Scientist: The starting design is a nanobody, and its target is a putative endonuclease-reverse transcriptase from Panstrongylus lignarius, possibly just one domain of it.

Target sequence: MKKISTLRIKAKFFSISLINVHAPTEDKDEEVKDEFYGQLEAVYDSIPSNDIKIVLGDFNAKLGQEESYRPFLGRHSLHEISNENGMRMIDFAISKNMSIRSTQFPHKNIHKETWRTPDGLRENQIDHVMIDFRHASDICDVKSCRGADGDSDHNLVRIMYRQRISLNKRKLGTVEKKWNIEKLKLDEKCRENISRK

Starting nanobody: QVQLVETGGGLVQAGGSLRLSCAASGSTSGIYAMGWFRQAPGKEREFVATIYVVPDFTYYADSVKGRFTISRDNGKNMVYLQMHSLKPEDTAIYYCAALVRLGRTRSRLYVYWGQGTQVTVSS

How does it sit?

Colleague: It has no reliable predicted placement. Every structure and effect on binding here is computed rather than measured. Numbering runs sequentially along each chain, without an antibody scheme.

Scientist: Is predicted binding preserved, improved, or reduced following R to K at position 106, in the nanobody's CDR3?

Colleague: Roughly preserved. Neither version settles on the target, so there are no contacts to compare. The start remains the working design, our best so far.

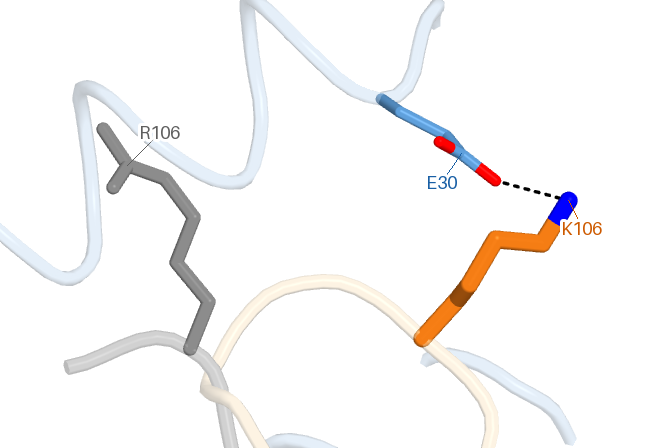
R to K at position 106 near target E30, with the old binder overlaid on the new pose, the old side chain gray, the new orange and the target blue. Throughout, dashed lines are the polar contacts of just the one model drawn; a bond that most other predictions lack is treated as absent in the text.

Scientist: What is the expected outcome of R to N at position 101, also in CDR3?

Colleague: Probably diminished binding, so R101 stays. With the placement still uncertain, contacts cannot explain why.

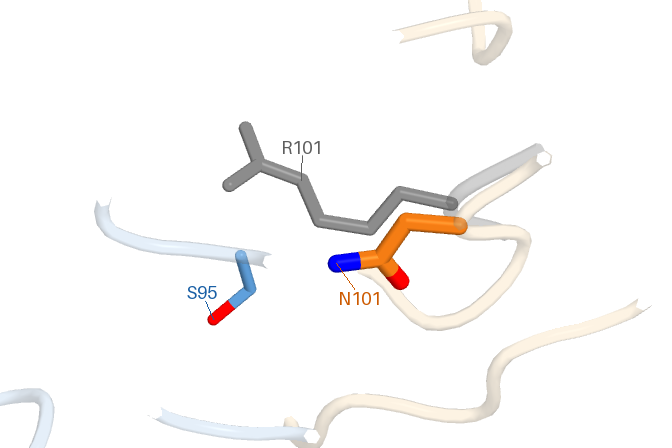
R to N at position 101 near target S95, with the old binder overlaid on the new pose.

Scientist: How does S to R at position 107, in the same loop, fare?

Colleague: About equally in the prediction, and still without a dependable pose. The swap is not kept.

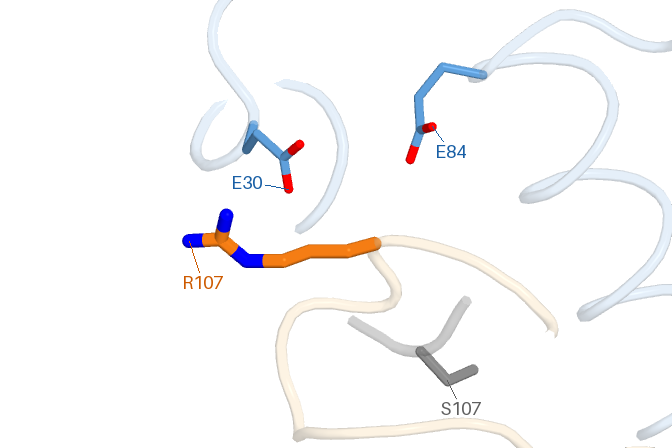
S to R at position 107 near target E30 and E84, with the old binder overlaid on the new pose.

Scientist: Consider S to G at position 107. Does it raise, lower, or preserve predicted binding?

Colleague: It raises it greatly, and this mutant becomes the working design. The nanobody now has a defined placement, with its G107 backbone hydrogen bonding to D91 on a target helix. Having no side chain, glycine may allow a turn or close approach that serine and arginine hinder.

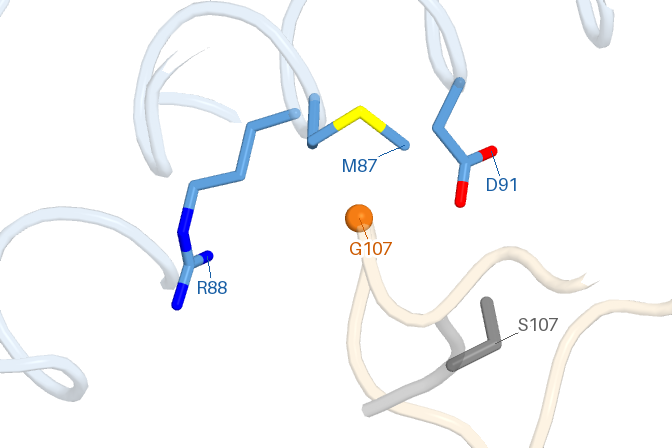
S to G at position 107 near target M87, R88 and D91, with the old binder overlaid on the new pose.

Scientist: Take Y to F at position 59 with G to N at position 107. Y59, in CDR2, lies against target P71, N97 and F133 and hydrogen bonds to N97, while G107 bonds to D91. What happens to modelled binding?

Colleague: It is sharply reduced, the placement becomes uncertain, and both swaps are dropped. Phenylalanine lacks tyrosine's hydroxyl, and asparagine may undo the freedom glycine gives, but their effects cannot be separated.

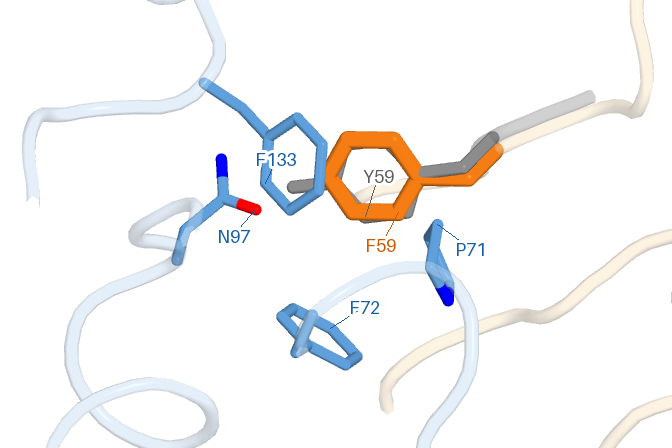
Y to F at position 59, with target P71, F72, N97 and F133.

Scientist: What is expected of R to K at position 106 now? Here the arginine rests against target Y37, D91 and F92, forms salt bridges with E41 and D91, and hydrogen bonds to S95.

Colleague: Probably diminished binding, so R106 stays. Lysine retains only the E41 salt bridge. The charge is the same, which suggests that arginine's broad, flat end matters once the loop is seated.

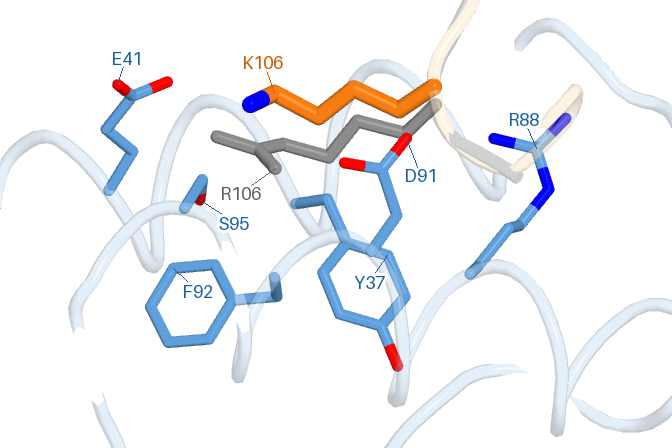
R to K at position 106, with target Y37, E41, D91, F92 and S95.

Scientist: V111, in CDR3, sits against target S68. How does V to N at position 111 fare?

Colleague: It is predicted to fare worse and is set aside. N111 makes no lasting contact, and the nanobody shifts. Its F47, Y52 and D62 gain contacts around target E67 and S68, while its Y59, L99 and R106 lose their packing on P71, Y69 and Y37, respectively. A compact, branched side chain may help seat this edge.

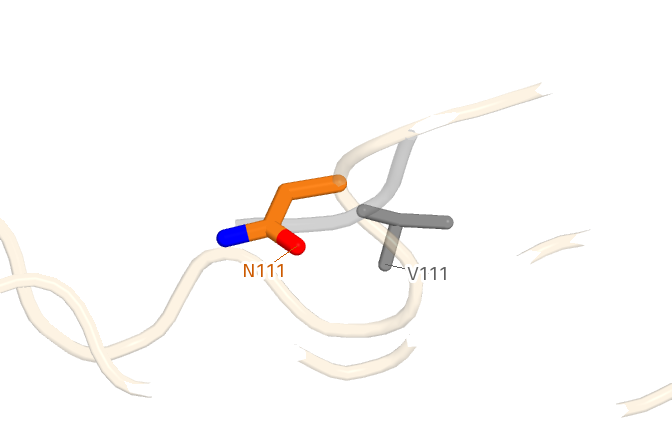
V to N at position 111, with the old binder overlaid on the new pose and no target residue near enough to draw.

Scientist: Consider Y to Q at position 52, in CDR2. The tyrosine contacts target F72 and I94 and hydrogen bonds to the I94 backbone. Which way does predicted binding go?

Colleague: It rises, and the swap joins the working design. Q52 keeps the backbone bond and adds one to target N97, while the nanobody's V111 gains contact with Y69. A slimmer amide seems to suit these polar groups better than a ring.

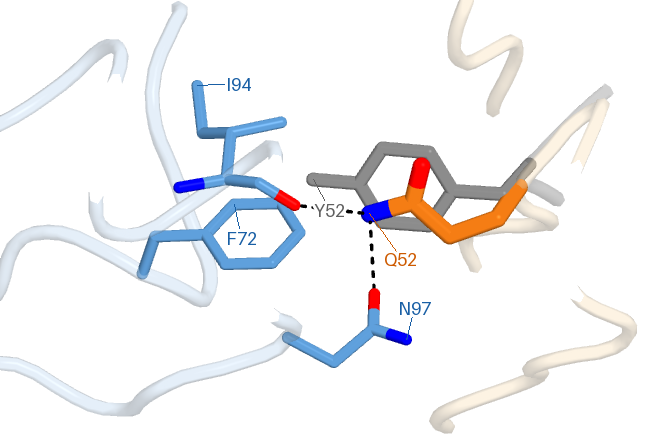
Y to Q at position 52, with target F72, I94 and N97.

Scientist: In CDR3, L109 touches target Y69, M87 and D91, and V111 touches S68 and Y69. Is computed binding preserved, improved, or reduced following L to H at position 109 with V to W at position 111?

Colleague: Greatly reduced, with no reliable pose, so neither is kept. Histidine may be too polar or tryptophan too bulky, but this mutant cannot tell us which.

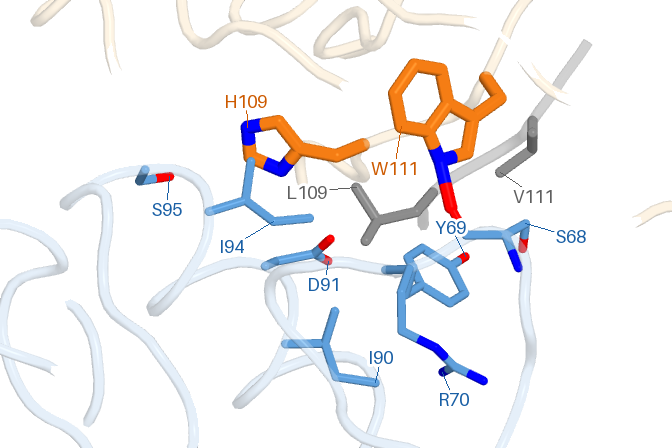
L to H at position 109 and V to W at position 111, with target residues including S68, Y69, I90 and D91.

Scientist: What is the expected outcome of L to S at position 99 with T to S at position 105? Both are in CDR3, where L99 nestles against target Y69 and I94, and T105 only grazes D34, R88 and D91.

Colleague: Probably much weaker binding. The placement becomes unclear and the pair is discarded. Losing leucine's hydrophobic contact is a plausible cause, though the pair alone cannot establish that.

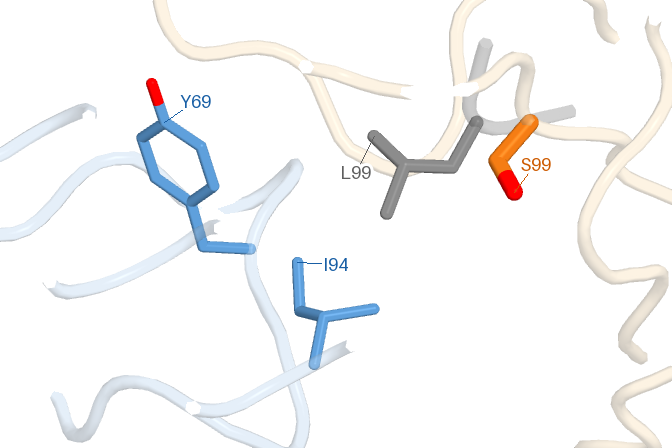
L to S at position 99, with target Y69 and I94.

Scientist: How does R to K at position 106 fare with Q52 present? The arginine now lies against target Y37 and D91 and forms a salt bridge with E41.

Colleague: Worse, by prediction, so arginine remains. Lysine merely brushes target R88, although the nanobody's Y59 gains packing on N97. Again, charge alone seems insufficient in a seated loop.

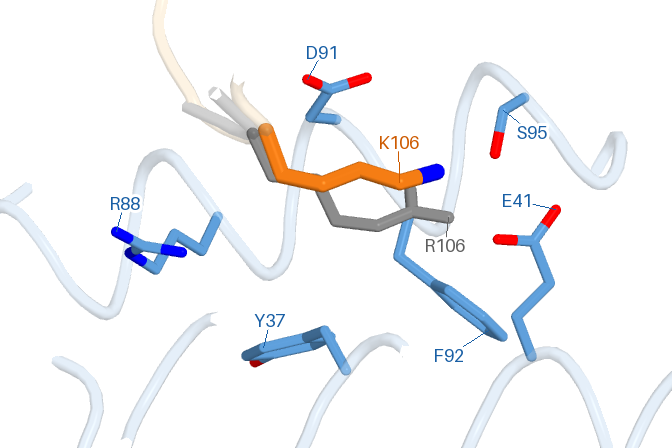
R to K at position 106, with target Y37, E41, R88 and D91.

Scientist: Consider T to S at position 105 alone, given threonine's light contact with target D34, R88 and D91. Does it raise, lower, or preserve modelled binding?

Colleague: It roughly preserves it and is not adopted. Serine just skims D91. This points to the leucine swap as the likelier cause of the earlier pair's loss.

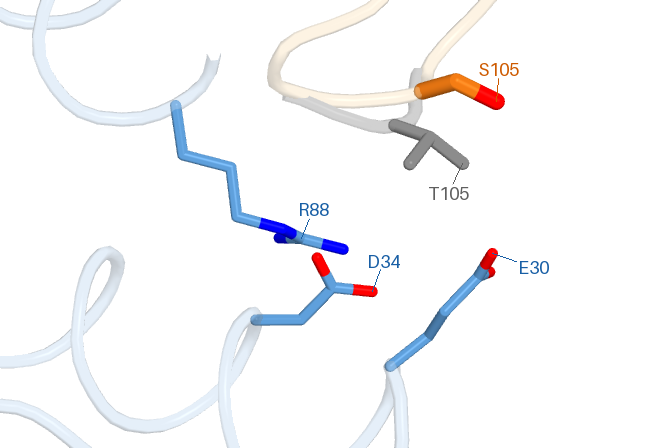
T to S at position 105, with target E30, D34 and R88.

Scientist: R108, in CDR3, forms a salt bridge with target E30. What becomes of predicted binding following R to L at position 108?

Colleague: It is greatly reduced, and no dependable placement remains, so R108 stays. Leucine cannot pair with glutamate, and that pairing may anchor the loop.

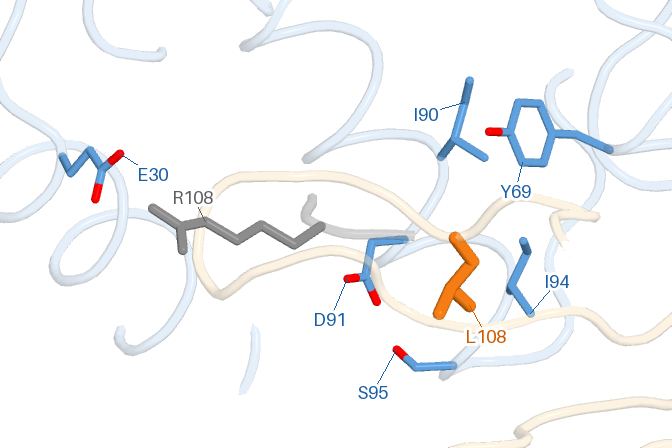
R to L at position 108, with the mutant overlaid on the earlier pose and target residues including E30, Y69 and D91.

Scientist: What is expected from P to S at position 55 with V to T at position 111? P55, in CDR2, hardly reaches target N97, while V111 rests on S68 and Y69.

Colleague: Probably improved binding, and both swaps carry forward. S55 still only grazes N97. T111 sits against S68 and hydrogen bonds to it. Threonine keeps valine's branched shape, unlike asparagine, and adds a hydroxyl. That could explain the gain, but neither swap is isolated.

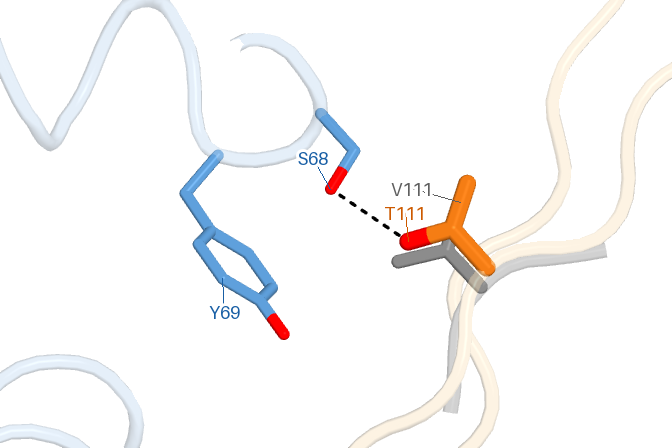
V to T at position 111, with target S68 and Y69.

Scientist: Y32, in CDR1, hydrogen bonds to target D91 and leans on I94. How does Y to R at position 32 fare?

Colleague: It is predicted to fare better and becomes the working design. R32 forms a salt bridge with D91, and that charge pairing probably helps. Elsewhere, the nanobody's F37 gains contact with target E67, and Q52 gains packing on I94 and a bond to the S95 backbone, while G107 loses its bond to D91.

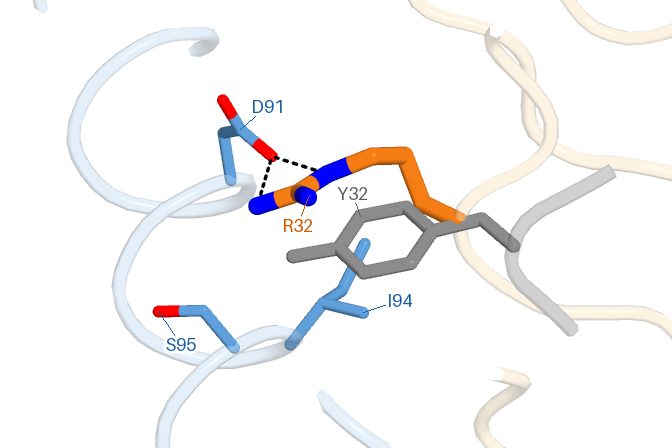
Y to R at position 32, with target D91, I94 and S95.

Scientist: Consider D to G at position 56, a CDR2 residue with no consistent target contact. Does predicted binding rise, fall, or hold?

Colleague: It holds about level, and D56 stays. Glycine finds no steady partner either, which likely explains the indifference.

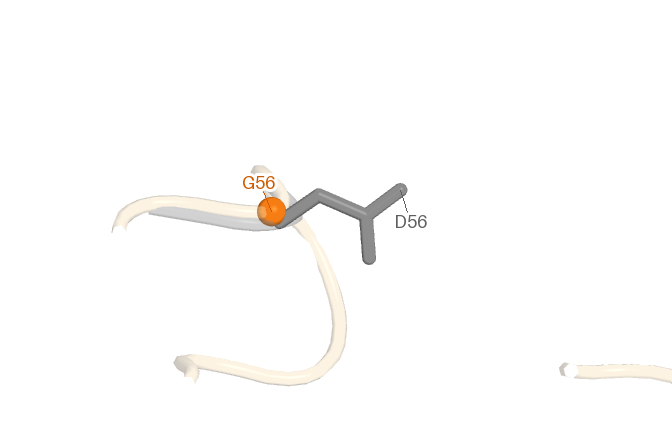
D to G at position 56, with no target residue near enough to draw.

Scientist: T50, in CDR2, rests on target P71. Is modelled binding preserved, improved, or reduced following T to I at position 50?

Colleague: Roughly preserved, so T50 stays. Isoleucine meets the same proline, suggesting that either branched side chain serves.

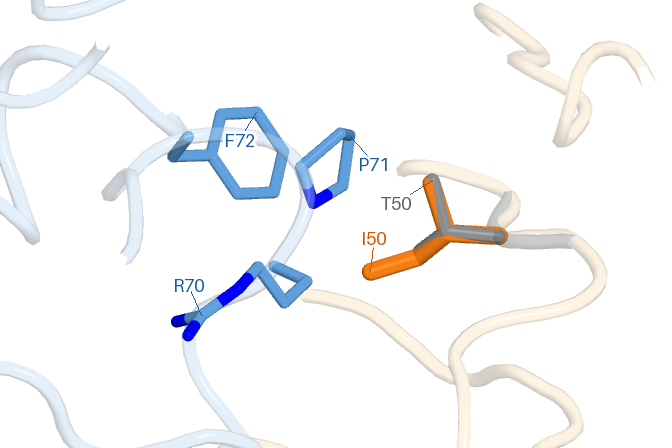
T to I at position 50, with target R70, P71 and F72.

Scientist: Which design is best overall?

Colleague: The one carrying R32, Q52, S55, G107 and T111. It is predicted to bind far better than the start, with a confidently modelled interface.

Its sequence: QVQLVETGGGLVQAGGSLRLSCAASGSTSGIRAMGWFRQAPGKEREFVATIQVVSDFTYYADSVKGRFTISRDNGKNMVYLQMHSLKPEDTAIYYCAALVRLGRTRGRLYTYWGQGTQVTVSS

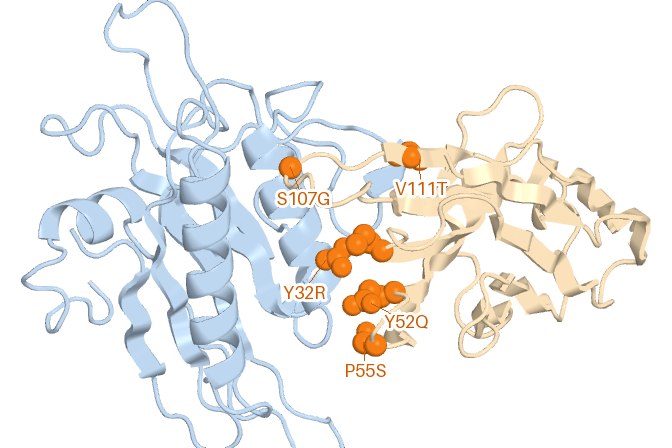
The whole final complex, with the target pale blue, the binder pale orange and side chains that differ from the start as orange spheres.

Scientist: What does this target want from a binder?

Colleague: The predictions favor arginines facing its acidic residues. The nanobody's R32 and R101 end up paired with target D91. Arginine is also preferred at 106 and 108, although their earlier salt bridges are absent from the final model, where R106 lies against target R88. Glycine is favored at 107, probably for loop shape, since its bond to D91 does not last.

Hydrophobic side chains cover the neighboring surface: the nanobody's L99 and L109 lie over target Y69, I90 and I94, and its F57 and Y59 over the patch of P71, N97 and F133. Framework residues F37, R45, F47 and W113 meet the target from E67 to P71. Modestly sized polar residues supply hydrogen bonds, Q52 and, in the final model, S55 to target N97, and T111 to S68.

Binder positions 50, 56 and 105 tolerate the swaps tried. The predictions advise against lysine at 106, leucine at 108, asparagine at 101 or 111, and probably serine at 99. They also disfavor F59 paired with N107, and H109 paired with W111.